Scientist: The target is a DUF7644 domain-containing protein, and the binder is a nanobody.

Target sequence: MNKFKKWFNKKILGNINSVYKVTYKYTTQSGREEDLVIRVIESNTVKAKYKADDLVMSKIAYKDNIKFVNIREE

Starting nanobody: QVQLQESGGGLVQAGGSLTLSCAVSGLTRSLLAFGWFRQAPGKEREFVAAILSGGAGTYYTDSVKGRFTISRDNAKNTVFLQMNSLKPEDTAVYYCAAGYFFFQTSSRPGQVFDYWGQGTQVTVSS

Here is the predicted structure of the unmutated complex.
Amino acid sequence: MNKFKKWFNKKILGNINSVYKVTYKYTTQSGREEDLVIRVIESNTVKAKYKADDLVMSKIAYKDNIKFVNIREE
Amino acid sequence: QVQLQESGGGLVQAGGSLTLSCAVSGLTRSLLAFGWFRQAPGKEREFVAAILSGGAGTYYTDSVKGRFTISRDNAKNTVFLQMNSLKPEDTAVYYCAAGYFFFQTSSRPGQVFDYWGQGTQVTVSS
């Protein structure tokens, strides 16, 4: 699929799912900072971040010490 | 509902090869990750390999890099583990796993999978 057709399907039609890499930083119980990466499948960045935030809050024990860093399509 | 069935295990001499297969049924949409884990007698289950949907990558534990290859046939909903240059220390029950997301920290990939197979025995003799 060429770059324009992929862009059009994603931006205009919203009909291509992609894998999104969502990166957070968190502080461990010992005080060490670590990267936390979660990957999700979604149709756009907004939905992907929403899904990733929801999974982090539901699956990760130390959610009060978690800060969003970035999100990118892979 | 989602079910995983491993096959392809068996007895093989050191230096040999095996291909494990994992048939996936009962799919709901958006499974992101498939993985292989193994458990040797008296040891904890350990991560072996993972493959993410959409070509987002493969991941391997250090002890199998260069010898094992994970792959997926999307048309057949089947995940494979090609195991080459097998060593006696590769002897274990191998489990297929699948999940809706792939979580990792700086120290390790893929801790949580939603679905697991029953396992297939791989025995590597000297």

Where do they meet?

Colleague: Along a target strand running from E34 to I41, and on the neighbouring strands and helix. The binder's CDR3 loop pairs with that strand, backbone to backbone. Numbering is sequential along each chain, not an antibody scheme. All structures and binding outcomes here are computed, and none is measured.

Scientist: For the first round, what does S53G/Q104N do to target engagement?

Colleague: It probably weakens it greatly, so the starting design stays. Binder Q104 pairs with the backbone of target V37 and hydrogen-bonds to target R39, while binder S53 only grazes the surface. The variant has no reliable placement. Shorter asparagine may not reach R39, though glycine could also loosen CDR2.

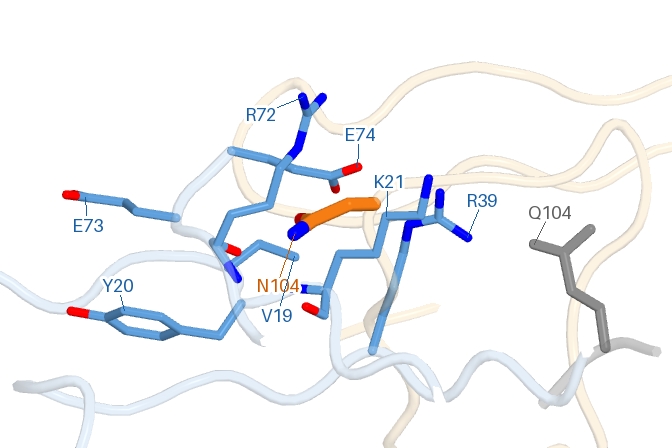
Q104N, overlaid on the earlier pose, with the old side chain gray, the new one orange, and target residues including V19, K21 and R39 blue. Each close-up shows one of several predicted models, with close polar atoms joined by dashes; the discussion ignores those that don't recur across predictions.

Scientist: I need something at least as good as the start. Does L32I/F102M/F103M clear that bar?

Colleague: No, it is predicted to fall short. Binder L32 rests against target V19, R39 and I41, binder F102 pairs with target R39's backbone, and binder F103 covers target L36 and I60. The new contacts are uncertain. All three replacements are hydrophobic, which suggests that shape matters too.

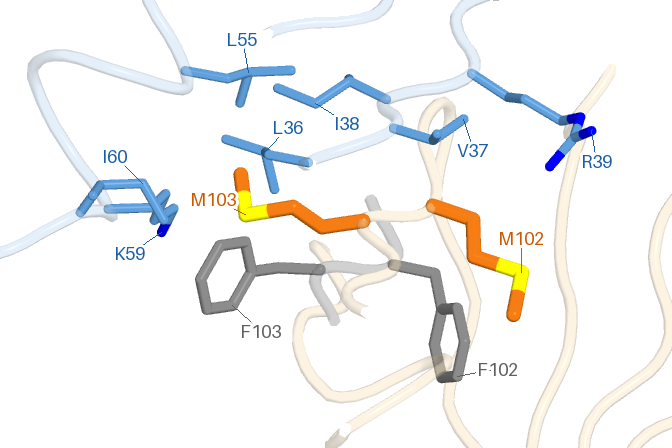
F103M and F102M beside target L36, R39 and I60.

Scientist: Does G55R/F101Y damage binding?

Colleague: It does; predicted binding suffers. Binder G55 has no lasting contact, and binder F101 lies against target I38 and L55. The mutations add a bulky charge and a hydroxyl, but without a dependable pose, neither can be singled out.

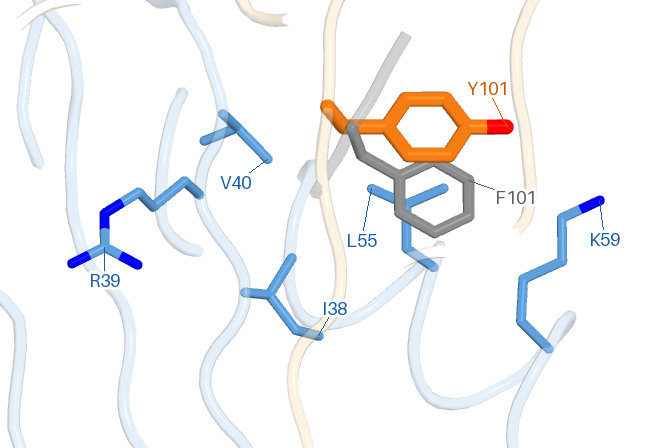
F101Y with target I38, V40 and L55.

Scientist: Which way does F102S/Q104V shift affinity?

Colleague: Downward; affinity likely drops. These binder positions supply the backbone bonds to target R39 and V37, and the variant finds no clear fit. Serine removes an aromatic ring that may support the pairing, and valine's side chain cannot hydrogen-bond to R39.

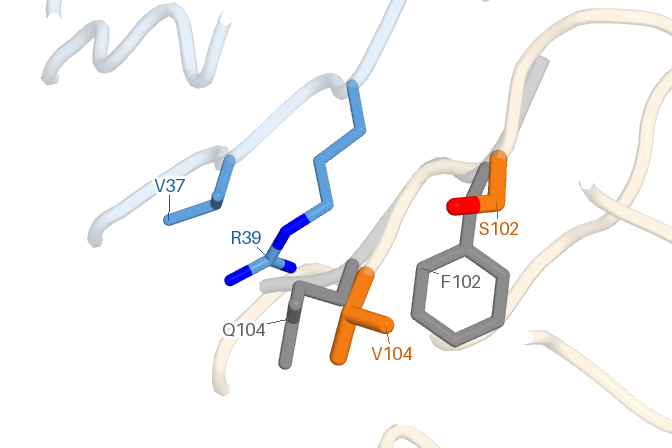
Q104V and F102S beside target V37 and R39.

Scientist: Does L32V/T105K do anything to binding at all?

Colleague: Yes, it is predicted to weaken it, leaving no trustworthy pose. Valine may be too short to fill binder L32's place by target V19 and I41. Lysine puts a long, charged chain where compact binder T105 meets target Y26.

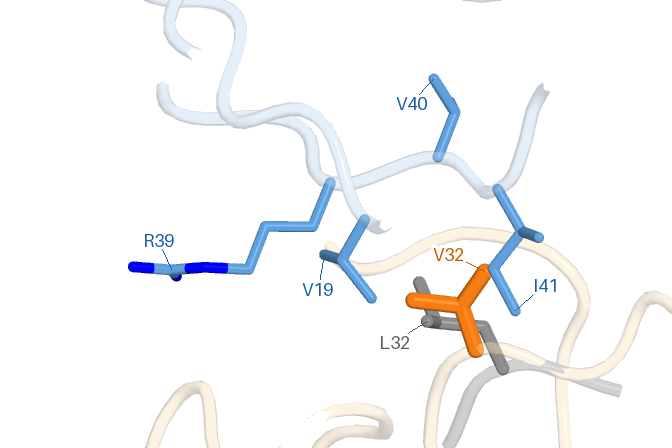
L32V among target V19, R39, V40 and I41.

Scientist: Would switching to F101Y/F103I improve our hit?

Colleague: Yes, it is a predicted improvement and becomes the best design so far. Binder Y101 keeps target L55 but gives up I38. Binder I103 touches target I38 and K59, where phenylalanine touches L36 and I60. Binder R29 also comes near target K51, a like charge. Branched isoleucine may suit this strand, but it isn't tested apart from the tyrosine.

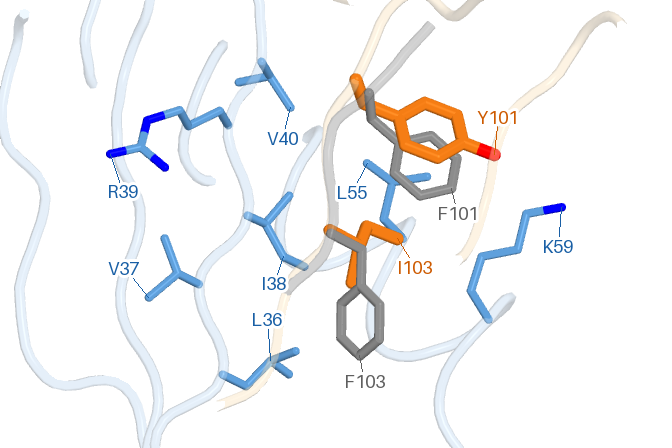
F103I and F101Y with target L36, I38, L55 and K59.

Scientist: What is the consequence of adding F102E/I103L to that design?

Colleague: Probably much weaker engagement. Binder F102's pairing with target R39 and binder I103's contacts with target I38 and K59 give way to an uncertain arrangement. Losing the ring or moving the branch point could be responsible; an acid near R39 is no guarantee of a gain.

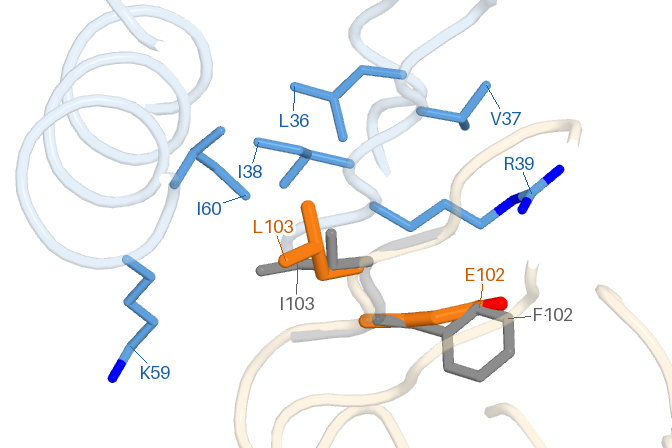
I103L and F102E near target I38, R39 and K59.

Scientist: Does Y100F/I103K at least match the best design so far?

Colleague: No, it is expected to fall far short, and no clear pose emerges. Binder Y100 only brushes target R39, V40 and I41. Lysine replacing binder I103 would bring positive charge beside target K59 and hydrophobic I38, a plausible cost, though the lost hydroxyl may matter too.

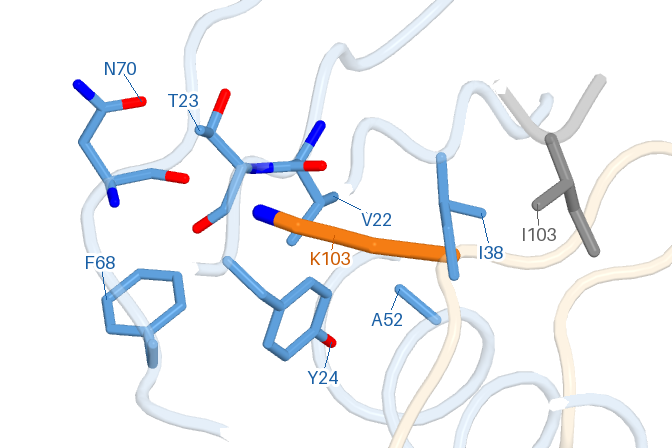
I103K, overlaid on the earlier pose, with target residues including Y24, I38 and A52.

Scientist: Is L32W/S106N harmful to binding?

Colleague: It is; modelled binding suffers badly, and the new contacts are unresolved. Tryptophan may be too bulky for binder L32's place against target V19, R39 and I41. Binder S106 hydrogen-bonds to the backbone of target D35 through both its own backbone and its side chain, an arrangement that asparagine could disturb.

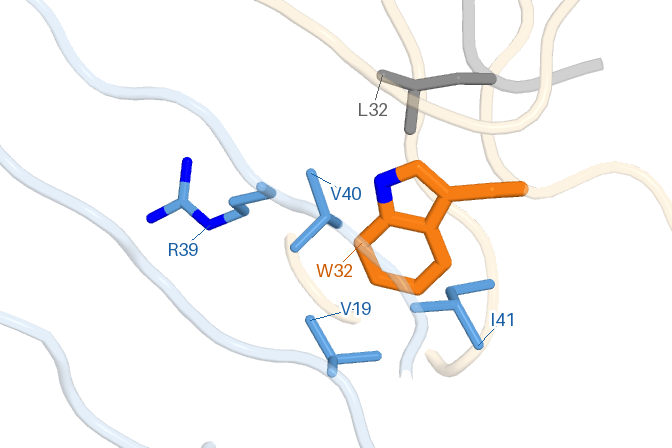
L32W with target V19, R39, V40 and I41.

Scientist: Where does Y101F/Q104K send affinity?

Colleague: Likely far downward. Binder Y101 contacts target L55, and binder Q104 lies along target V37 and hydrogen-bonds to target R39. The variant cannot be placed reliably. Phenylalanine also reaches L55 in the starting design, so repulsion between lysine and R39 is the more natural suspect.

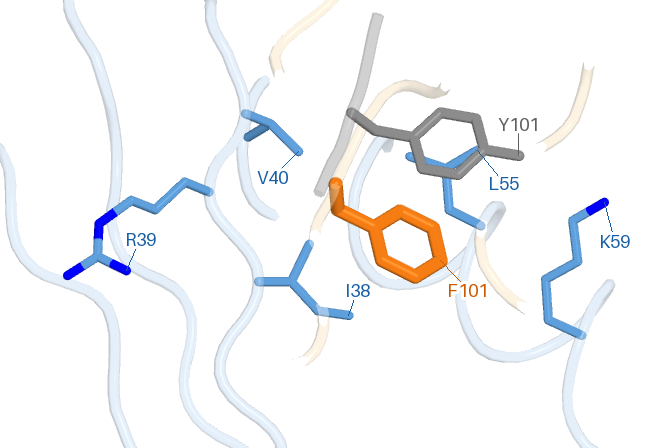
Y101F beside target I38, V40, L55 and K59.

Scientist: Does L32W/Y100H make any difference?

Colleague: Yes, it greatly weakens predicted binding, with no convincing fit. Binder L32's contacts with target V19, R39 and I41 are again at stake, along with binder Y100's light touch on the strand. Crowding by tryptophan would fit both rounds that include it, but each carries a second mutation.

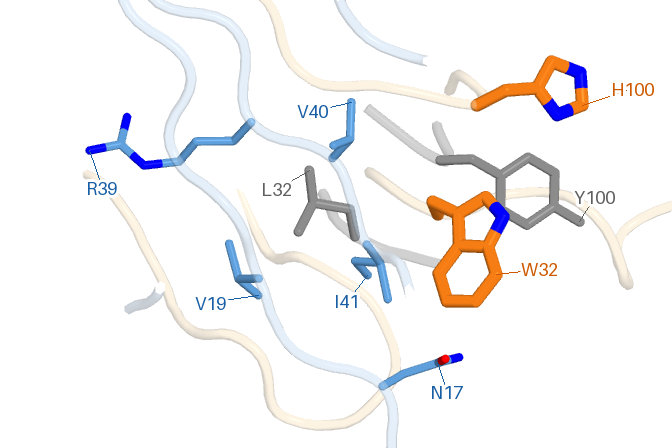
L32W and Y100H with target N17, V19, R39 and I41.

Scientist: Would the S53T/F102W variant give us a better hit?

Colleague: Yes, it is a computed improvement, and both mutations carry forward. Binder W102 keeps the backbone bond to target R39 and now also rests against that residue, plausibly because a broad aromatic face suits arginine. Binder T53 grazes only target V19, where serine also grazes I41. Elsewhere, binder A56 meets target R39 and binder S106 meets target E34. The contacts point toward tryptophan without isolating it.

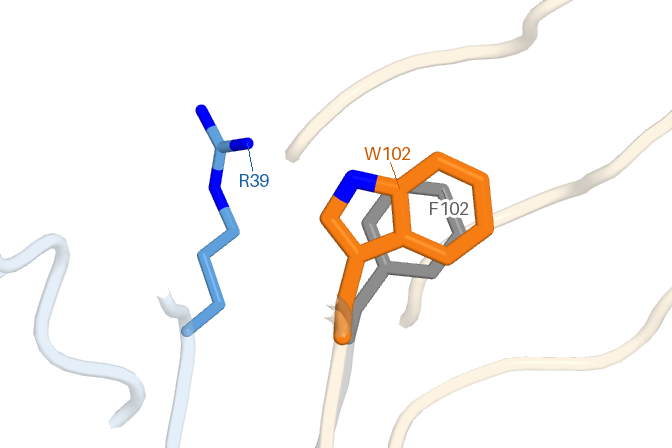
F102W beside target R39.

Scientist: How should R29Y/L32W affect engagement?

Colleague: It probably makes it far weaker. Replacing binder R29 removes a positive charge near target K51, which ought to help, yet the variant has no settled position. Binder L32 now touches target V19, R39, V40 and I41, and another loss with tryptophan strengthens the suspicion that space there is tight.

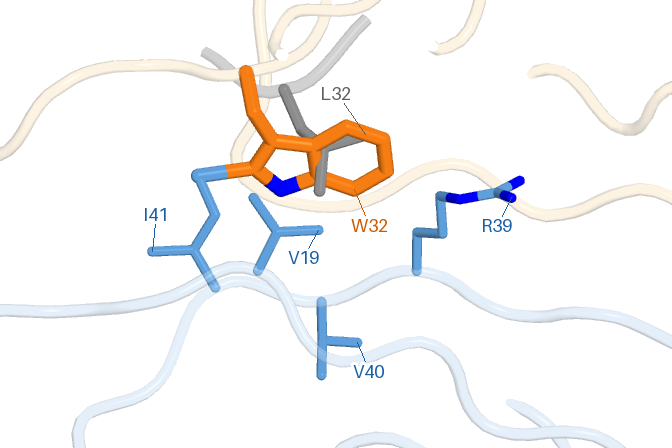
L32W among target V19, R39, V40 and I41.

Scientist: Is R29S/G54R at least as good as the best design so far?

Colleague: Yes, it is predicted to surpass it, and takes its place. Binder S29 makes no lasting contact, so the like-charge pairing with target K51 is gone. Binder R54 reaches target V19 and I41, where glycine has no steady hold, presumably using its long hydrocarbon stem. Binder D114 gains a salt bridge to target K59, while binder L52 and A56 leave target R39. Either mutation could account for the gain.

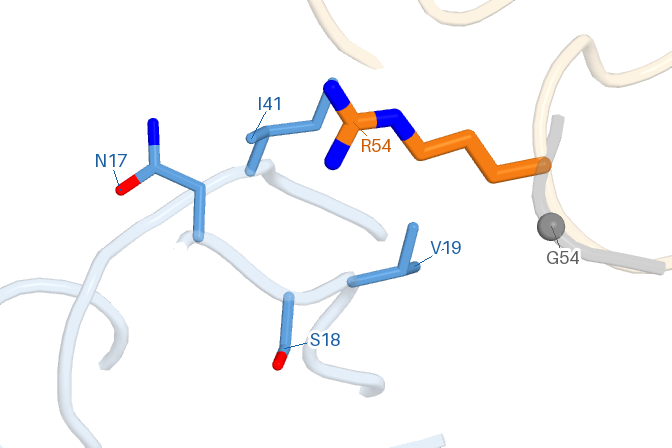
G54R with target N17, S18, V19 and I41.

Scientist: Does S30N/I103T hurt binding?

Colleague: It does; predicted binding falls sharply. Binder T103 keeps target I38 but loses isoleucine's contact with K59. Binder N30 skims target I41 as serine does, and N17 too. Binder Y101 picks up target V40, but binder Q104 stops packing against target V37. Threonine is branched like isoleucine, so its smaller size and polarity may be the cost.

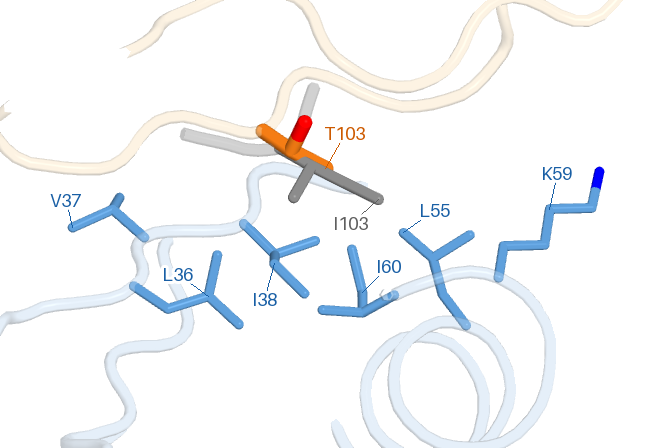
I103T with target L36, I38, K59 and I60.

Scientist: In which direction does G99S/Q104E/Q111L move affinity?

Colleague: Upward; affinity likely rises, and all three mutations are kept. Binder E104 retains the backbone bond and packing with target V37, and turns the hydrogen bond to target R39 into a salt bridge. That is the likeliest explanation, since glutamate has glutamine's reach plus a complementary charge. Binder position 99 still has no steady contact, and 111 still just brushes target I60. Binder V112 takes over from I103 against target K59, and binder S107 loses a hydrogen bond to target E34.

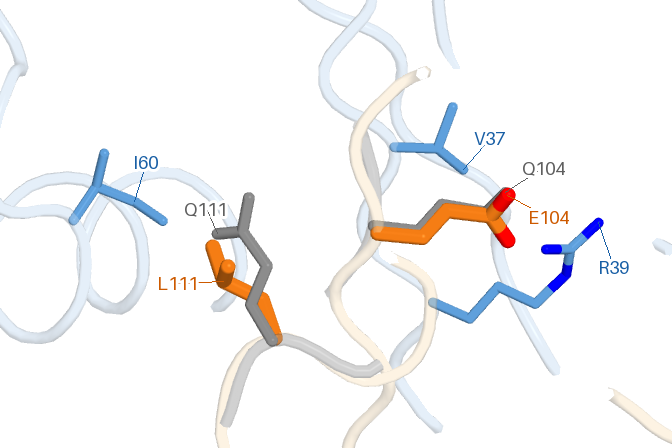
Q104E and Q111L with target V37, R39 and I60.

Scientist: Does L32Q/T105S change binding at all?

Colleague: Yes, it is expected to weaken it severely, and the pose becomes uncertain. Glutamine brings a polar amide to binder L32's place against target R39, V40 and I41. Serine removes a methyl group from binder T105, which touches target Y26. Either could cost hydrophobic contact.

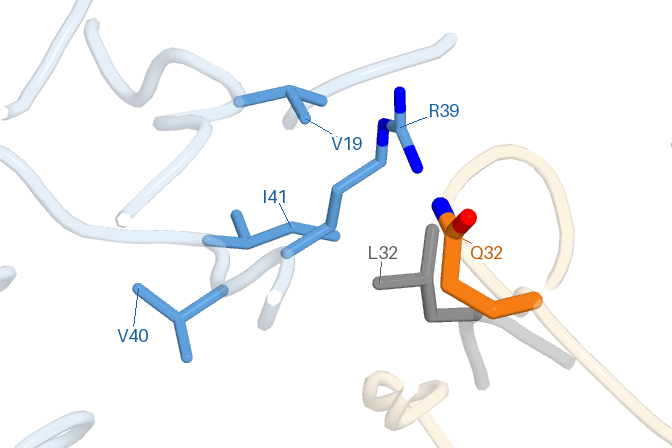
L32Q beside target V19, R39, V40 and I41.

Scientist: Which design comes out best overall?

Colleague: The one carrying R29S/S53T/G54R/G99S/F101Y/F102W/F103I/Q104E/Q111L. It is predicted to bind far better than the start, with a confidently modelled interface.

Final nanobody: QVQLQESGGGLVQAGGSLTLSCAVSGLTSSLLAFGWFRQAPGKEREFVAAILTRGAGTYYTDSVKGRFTISRDNAKNTVFLQMNSLKPEDTAVYYCAASYYWIETSSRPGLVFDYWGQGTQVTVSS

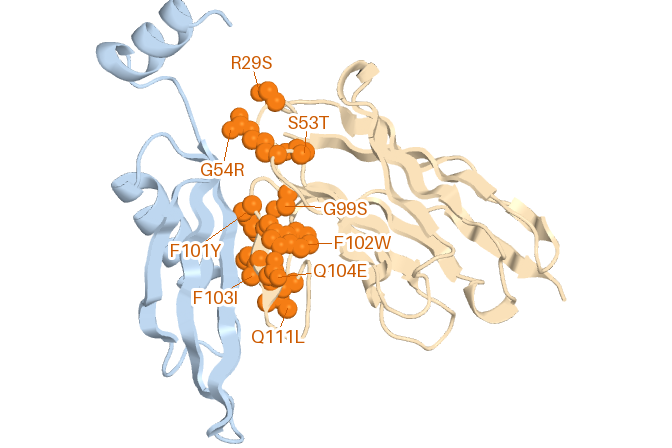
The whole final complex, with the target pale blue, the binder pale orange, and side chains that differ from the start as orange spheres.

Scientist: So what does this target want from a binder?

Colleague: The predictions favor a CDR3 that pairs with the target strand, with binder positions 102, 104 and 106 bonding to the backbones of target R39, V37 and D35. Target R39 is best met by a large aromatic at binder 102 and glutamate at 104. Around them, the favored binder has an aromatic at 101 against target L55, isoleucine at 103 against target I38 and I60, and threonine at 105 against target Y26. Binder V112 and D114 give target K59 both packing and an opposite charge.

Outside CDR3, the predictions favor leucine at binder 32 against target R39, V40 and I41, and arginine at binder 54, which covers target V19 and I41 and hydrogen-bonds to the backbone of N17. They argue against replacing binder L32, losing the ring at 102, putting polar residues at 103, or putting shorter or positive side chains at 104. Because every round combines mutations, these single-position preferences remain inferences.